Substitutions in a minibinder against a bacterial four-helix bundle protein

Target sequence: MESKKYRHPQIFADVLVLYKQYFQAHSNLPKLFRVTIGSEILSELSSLMRLITLANFKKENSEDWKEAISCLKDIRSRVELLKSYFFVAWEMKLISHGFYADVSNRIESISKQAARWEAWIRKQLTNNKHRS

Starting binder sequence: ESLEEQLPELIRVLARVFNLDPDDREDLEILFAGQAKLARAEESDDDDADPEIEKIVKKIQKVFKRIFARLRKKYKKKLDEDD

A model of the two together, with the target as the first chain:
């Protein structure tokens, strides 16, 4: 089995798809939305990519696992805020129902992946405690 | 369609969706007072933006960043309560 270089996890790919999807829509939105909620959507998506990357590097020991859990909780809260941002856009009739449904489904998938990843890490911490 | 029609709706929606406190709502209403300048900036839509419009945009972004920082903290607290 050959040695693997760093690869982005599936949750990162899903965030990147969401980023590309919104970025393509961003320029067609009114300037007021772009400089307010739109700017925050882009900022939060960038933060998700950063936090996922940080969490993915924290795999070697219990201190790393605690940091990864902190990152994943931050990811989950930011994902909920993203849902609200897109809801605002939809409520203001700035995005179609189909676009809103698509991004909402992807955001929910990202949230579930983060929660599963966090749960897995918590099991590692429990197992590690019992080994002493 | 117009920015002037959208700004009151944006403020109303944000206040409702995020349950904004009175200070944050007042800050957004001050932004509403400047909406005519934002409408002119949207119509020109060029690289040489009016310095006065850029000041208004900076104020808008600063107010929103402050509000969203508090909202992010609230969402994180709500998540911890569910766990």
């Amino acid at each position: 089995m050959e040695s693997k270089k760093y690869r982005h996890p599936q949750i990162f790919a899903d965030v990147l798809v969401l980023y590309k999807q919104y970025f393509q829509a961003h320029s067609n939105l009114p300037k007021l939305f772009r400089v307010t909620i739109g700017s925050e959507i882009l900022s939060e998506l960038s933060s998700l990519m950063r936090l996922i990357t940080l969490a993915n590097f924290k795999k070697e020991n219990s201190e790393d696992w605690k940091e990864a859990i902190s990152c994943l909780k931050d990811i989950r809260s930011r994902v909920e805020l993203l849902k609200s941002y897109f809801f605002v856009a939809w409520e203001m009739k700035l995005i179609s129902h189909g676009f809103y449904a698509d991004v909402s489904n992807r955001i929910e998938s990202i949230s579930k992946q983060a929660a599963r990843w966090e749960a897995w890490i918590r099991k590692q911490l429990t197992n590690n405690k019992h080994r002493s | 369609e117009s920015l002037e029609e959208q700004l009151p709706e944006l403020i109303r929606v944000l206040a409702r969706v995020f349950n904004l406190d009175p200070d944050d709502r007042e800050d957004l209403e001050i932004l509403f007072a400047g909406q005519a300048k934002l409408a002119r900036a949207e119509e020109s839509d060029d690289d040489d933006a009016d310095p006065e419009i850029e000041k208004i945009v900076k104020k808008i972004q600063k107010v929103f960043k402050r509000i969203f920082a508090r909202l992010r903290k609230k969402y994180k607290k709500k998540l911890d309560e569910d766990d």

All structures here are modeled and all binding outcomes are predicted from those models, not measured.

Step 1. A quick pass on F18L suggests that it helps predicted binding. In the binder's first helix, the phenylalanine lies against target L81, S84 and Y85. The smaller leucine keeps only Y85, while binder I60 gains contact with target L32. Shedding the ring may let the binder settle better elsewhere, so a residue that touches more is not automatically preferable. F18L enters the baseline, the design against which the next substitution is compared.

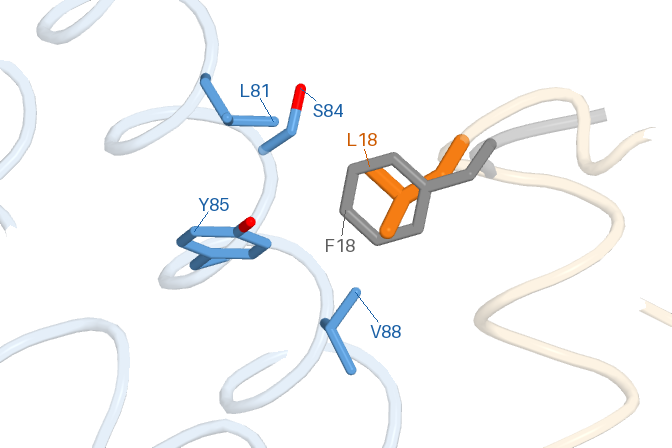
F18L beside target L81, S84, Y85 and V88, with the old side chain gray, the new one orange and target residues blue. These views use one predicted model apiece and draw its polar contacts as dashes; the discussion ignores those that don't recur across predictions.

Step 2. What K76F does, basically, is sharply reduce predicted binding. The lysine, in the binder's third helix, only grazes target S77. Phenylalanine reaches target K73, D74 and S77, but binder L18 loses target Y85 and binder I60 loses target L32. A greasy ring probably suits this polar patch less well than a positive charge near the acidic D74. The baseline keeps K76.

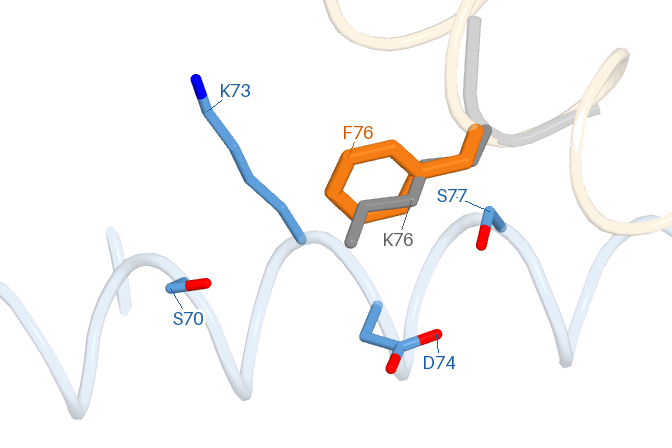
K76F with target S70, K73, D74 and S77.

Step 3. With R72Y, the binder is predicted to hold the target much less firmly. The third-helix arginine forms a salt bridge with target E44 and rests on target L81, despite the like charge of target R78 nearby. Tyrosine trades these for a hydrogen bond to target D74 and contact with D74, S77 and R78. Binder L18, I60 and F68 also lose contacts. The new hydrogen bond apparently cannot replace what arginine supplies, and R72 stays.

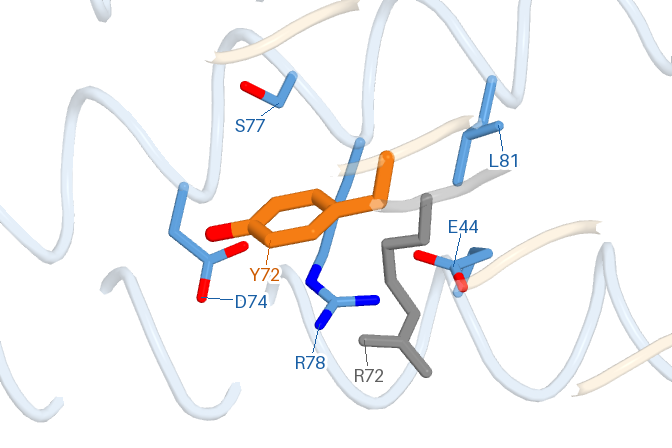
R72Y with target E44, D74, S77, R78 and L81.

Step 4. The V17I variant's modeled grip on the target is far looser than before. Valine in the first helix touches target F87 and V88, whereas isoleucine touches only F87. The binder's tail gains contacts, including a salt bridge from D83 to target R122, but binder L18, I60 and F68 each give up a partner. One added carbon may be enough to disturb a snug fit. The substitution is dropped.

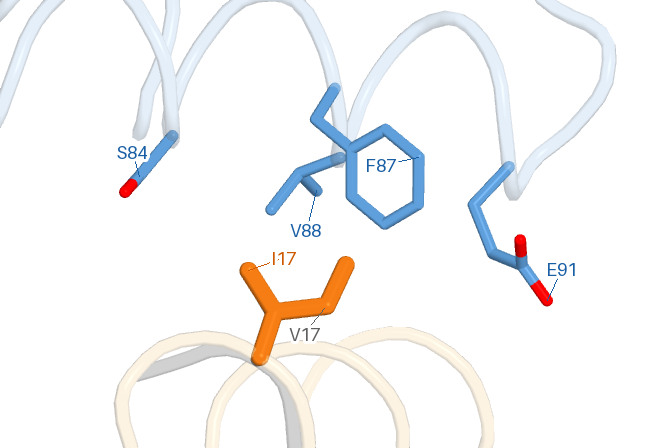
V17I with target S84, F87, V88 and E91.

Step 5. F68Y seems, on a quick pass, to hurt predicted binding badly. The phenylalanine in the third helix sits among target T36, I37, E40 and Y85. With tyrosine, the complex cannot be modeled reliably, so there are no new contacts to interpret. Plausibly the site has no room for the added hydroxyl, or no good partner for it. The baseline retains F68.

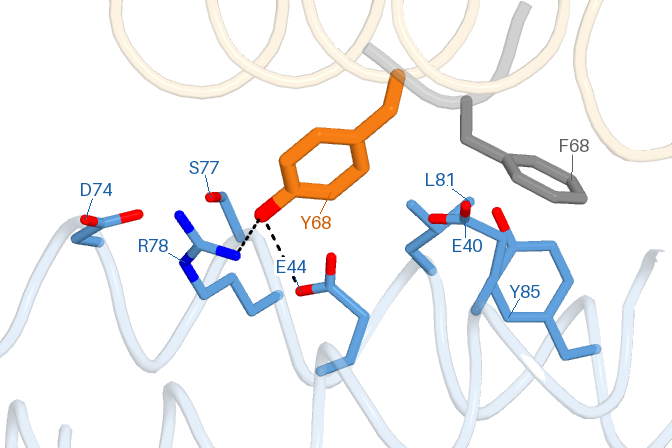
F68Y with target E40, E44, D74, S77, R78, L81 and Y85.

Step 6. What K37Q does, basically, is boost predicted binding. This position is in the binder's second helix, and neither lysine nor glutamine makes lasting contact with the target. The changes appear in the first helix. Binder Q6 now touches target L32 and hydrogen-bonds to its backbone, binder L3 moves from target L32 to K31, and binder L14 loses target I37 and V88. The effect is presumably indirect, and the contacts do not show how removing the charge produces it. K37Q joins F18L in the baseline.

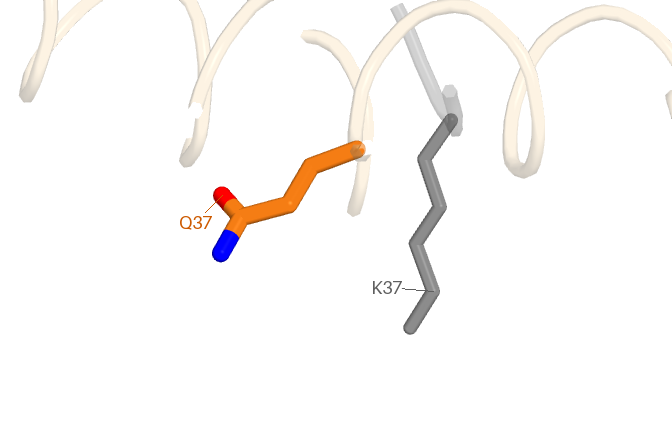
K37Q, with the old binder superimposed on the new pose and no target residue near enough to draw.

Step 7. With V13L, the modeled binder holds the target far less firmly. The first-helix valine fits against target V88, E91 and M92, and leucine keeps only the latter two. Binder Q6 loses its backbone hydrogen bond to target L32, and binder R16 no longer rests on target E91. As at position 17, a larger side chain loses V88, which suggests that this face of the helix needs short residues. V13 stays.

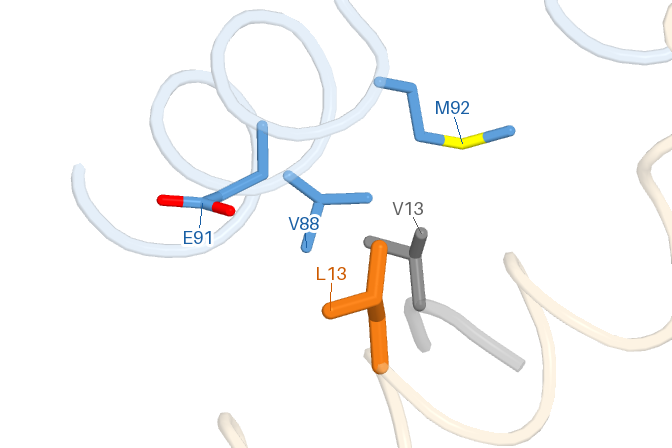
V13L with target V88, E91 and M92.

Step 8. V17I, now on the baseline containing K37Q, gives a predicted grip that is much looser than before. Isoleucine again keeps target F87 and loses V88. Binder L3 and L71 gain target L32 and L81, respectively, while binder F68 loses target T36 and binder L79 loses target K73. The same local loss in both backgrounds strengthens the inference that valine is the better fit, and it is retained.

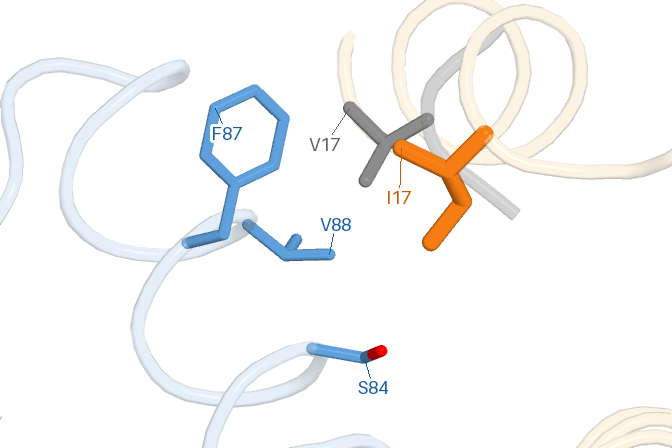
V17I with target S84, F87 and V88.

Step 9. A quick pass on L10M finds it roughly neutral for predicted binding. Leucine in the first helix contacts target I37 and M92. Methionine preserves both and extends to target L32 and F33. This hydrophobic patch seems to accept either shape, and the cost of ordering a more flexible side chain may offset the added contact. With no clear gain, the baseline keeps leucine.

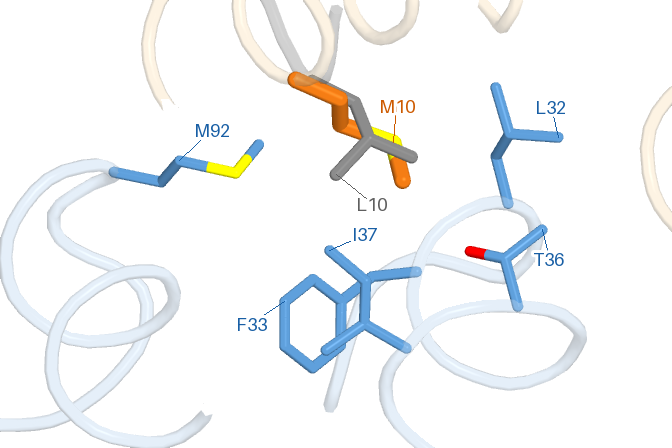
L10M with target L32, F33, T36, I37 and M92.

Step 10. The effect of K76E, basically, is a steep drop in predicted binding. Where lysine brushes target S77, glutamate puts a negative charge close to target D74, and repulsion is a likely penalty. Since the uncharged phenylalanine also fares poorly, the lysine's positive charge may be useful in itself, despite how little it touches. K76 remains.

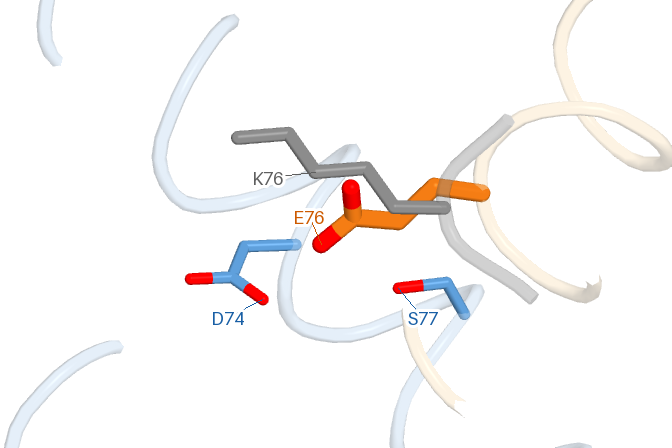
K76E with target D74 and S77.

Step 11. With D83M, the binder is expected to hold the target less firmly. The aspartate, in the loop at the binder's end, forms salt bridges with target K73 and R76, though it also lies near the acidic target E118. Methionine merely leans on K73, and binder L14 regains target I37. The lost salt bridges seem to outweigh any relief from repulsion, so D83 is kept.

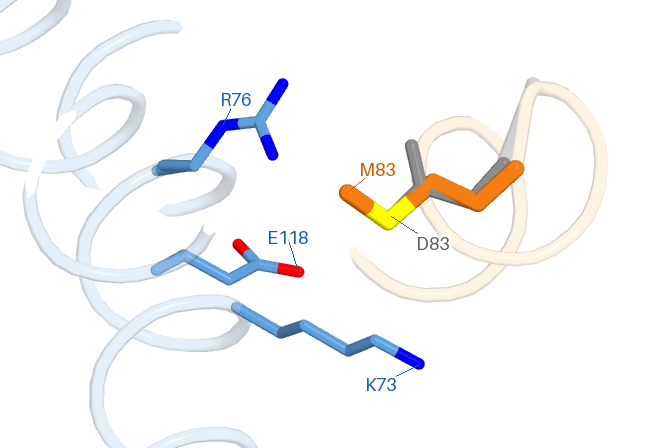
D83M with target K73, R76 and E118.

Step 12. The L71W variant's computed grip is far looser than the baseline's. Leucine in the third helix makes only glancing contact with target L81 and Y85, while tryptophan presses against target E80 and L81. Binder L3, V57 and D83 gain contacts, but binder Y75 loses target L81, binder F68 loses target T36 and binder V13 loses target M92. The bulky ring probably makes its contacts by displacing its neighbors. L71 stays.

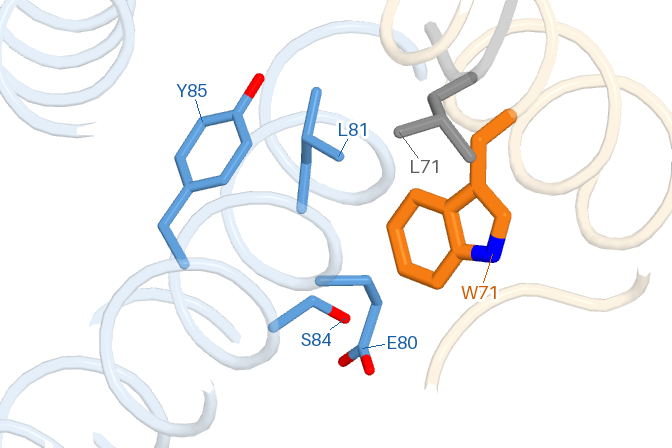
L71W with target E80, L81, S84 and Y85.

Step 13. On a quick pass, V57I looks about neutral for predicted binding. The third-helix valine just reaches target V35, and isoleucine lightly brushes both target K31 and V35. The change that is so costly at position 17 is tolerated here, probably because this loosely contacted position has room to spare. The baseline keeps valine.

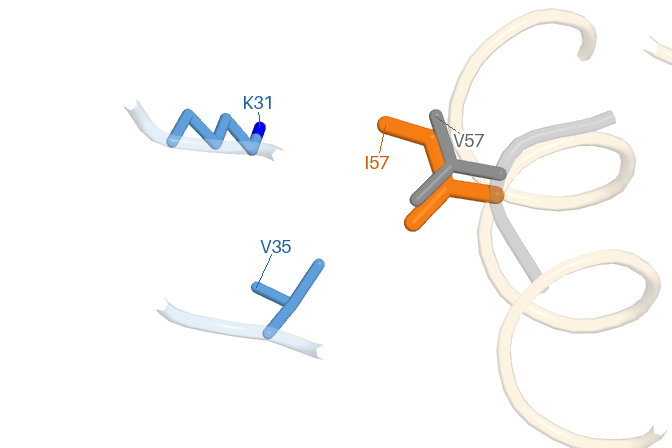
V57I with target K31 and V35.

Step 14. What F64S does, basically, is cut predicted binding severely. The third-helix phenylalanine covers target T36, whereas serine only grazes target E40. Binder Q6 and Q61 lose their hydrogen bonds to the backbone of target L32 and V35, respectively, and binder R16 stops resting on target E91. New contacts from binder L3, L14 and V17 do not compensate. The ring may help position the binder for those hydrogen bonds, and it is retained.

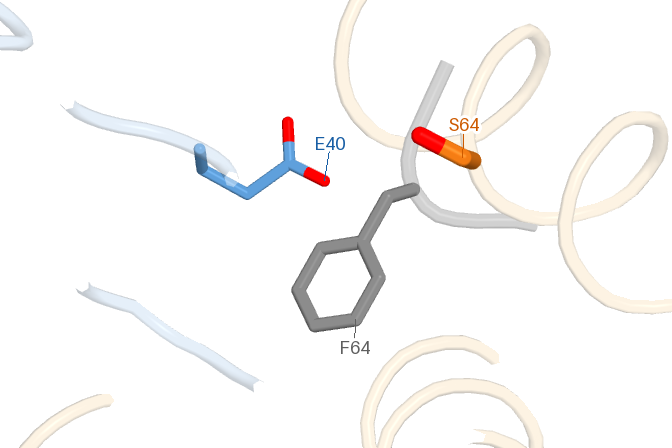
F64S with target E40, the old binder superimposed on the new pose.

Step 15. With F68I, the binder holds the target much less firmly in the model. Isoleucine keeps target E40 and Y85 but loses T36 and I37. Binder F64 picks up target I37 and E40, and binder L3 gains target L32, while binder L10 loses target I37 and binder V13 loses target M92. Being hydrophobic is apparently not enough, as a short branched side chain cannot span what the ring does. F68 stays.

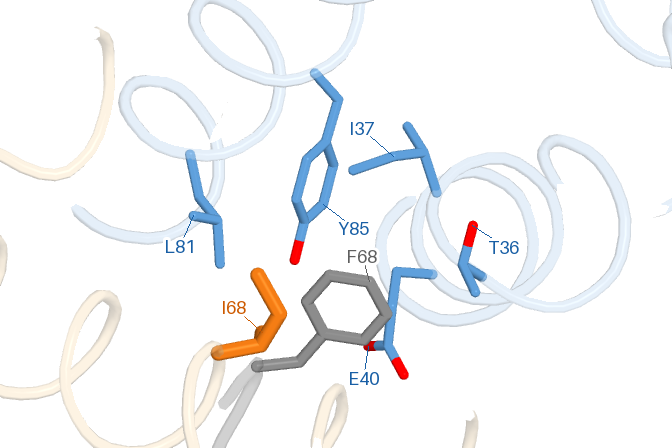
F68I with target T36, I37, E40, L81 and Y85.

Step 16. The R72M variant's predicted grip is much looser than before. In this baseline, arginine touches target L81 and lies near target R78, without the earlier salt bridge to target E44. Methionine removes the like-charge pairing and contacts target S77, R78 and L81. Binder L3 gains target L32, but binder L10 and F68 lose target I37 and T36, respectively. Both uncharged replacements fare badly, suggesting that the charge matters, although the contacts do not fully explain why. R72 remains.

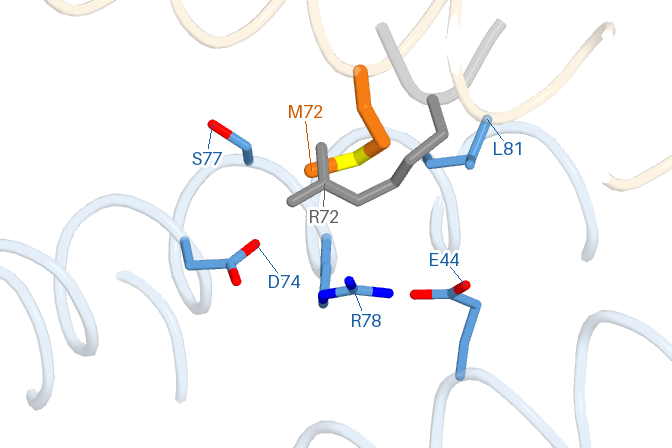
R72M with target E44, D74, S77, R78 and L81.

Step 17. A quick pass on F64Y points to a large loss of predicted binding. Phenylalanine rests on target T36, but the tyrosine variant yields no trustworthy arrangement of the two proteins, leaving the cause uncertain. Taken with the serine result, this suggests a need for a ring that is both large and nonpolar. The baseline keeps F64.

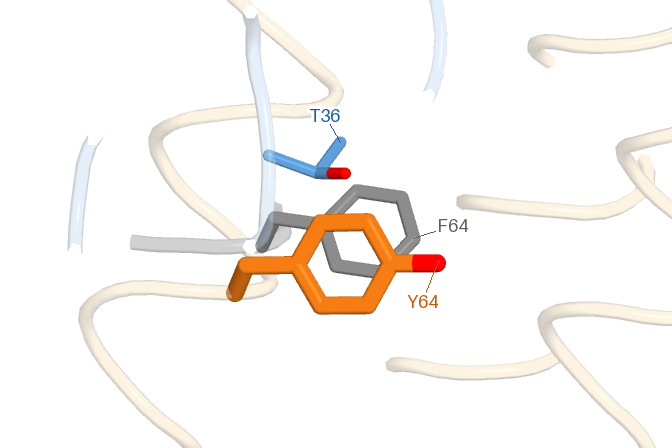
F64Y with target T36.

Step 18. Basically, F68M reduces predicted binding by a wide margin. The model cannot place this variant with confidence, so we cannot tell what becomes of the contacts with target T36, I37, E40 and Y85. Tyrosine, isoleucine and methionine all fall well short here, implying that the site favors phenylalanine's particular flat, nonpolar shape. F68 is kept.

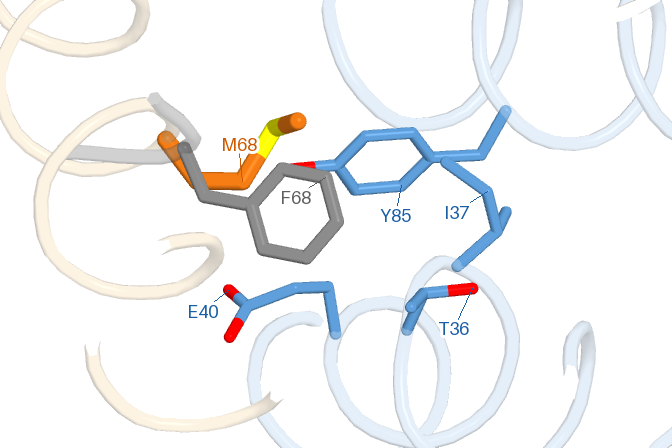
F68M with target T36, I37, E40 and Y85.

Step 19. With L10A, the binder is predicted to hold the target far less firmly. Alanine keeps target M92 but no longer reaches I37. Binder L3 also loses target K31, and binder Q6 loses both its contact with target L32 and the backbone hydrogen bond. Since methionine is tolerated, the position probably needs hydrophobic bulk more than one exact shape. L10 stays.

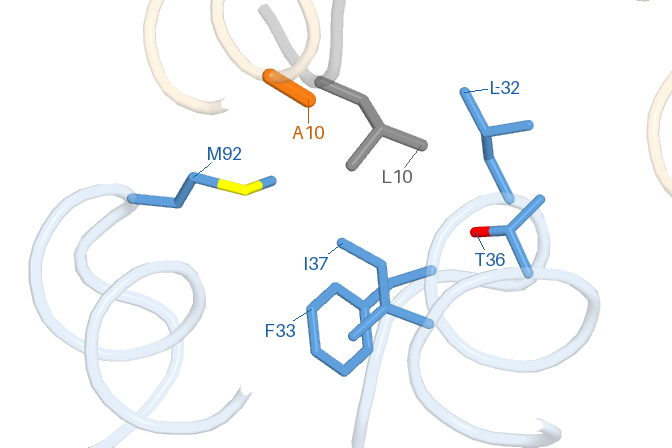
L10A with target L32, F33, T36, I37 and M92.

The best design overall carries F18L and K37Q. Its interface is modeled with confidence, and it is predicted to bind far better than the starting design.

Final binder sequence: ESLEEQLPELIRVLARVLNLDPDDREDLEILFAGQAQLARAEESDDDDADPEIEKIVKKIQKVFKRIFARLRKKYKKKLDEDD

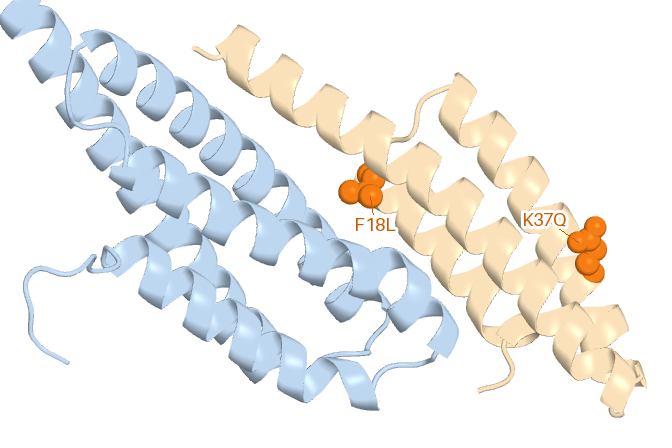
The final complex, with the target pale blue, the binder pale orange and side chains that differ from the start shown as orange spheres.

The predictions favor a closely fitted interface carried by the binder's first and third helices. In the first, position 10 needs leucine or methionine against target I37 and M92, positions 13 and 17 prefer valine beside target V88, and position 18 does better with leucine than phenylalanine. In the third, phenylalanine is favored at 64, over target T36, and at 68, among target T36, I37, E40 and Y85. Around these, binder Q6 and Q61 hydrogen-bond to the target backbone, binder Y75 hydrogen-bonds to target S84, and binder R16 and D80 pair with target E91 and K73, respectively, though none of these residues is varied.

The predictions also favor arginine at binder position 72, lysine at 76, aspartate at 83 facing target K73 and R76, and glutamine over lysine at 37, away from the interface. They argue against enlarging binder positions 13, 17 or 71, shrinking 10, replacing either phenylalanine at 64 or 68, and putting an acid at 76 near target D74. For this target, added contact at one position is worth little in the models if it loosens the fit elsewhere.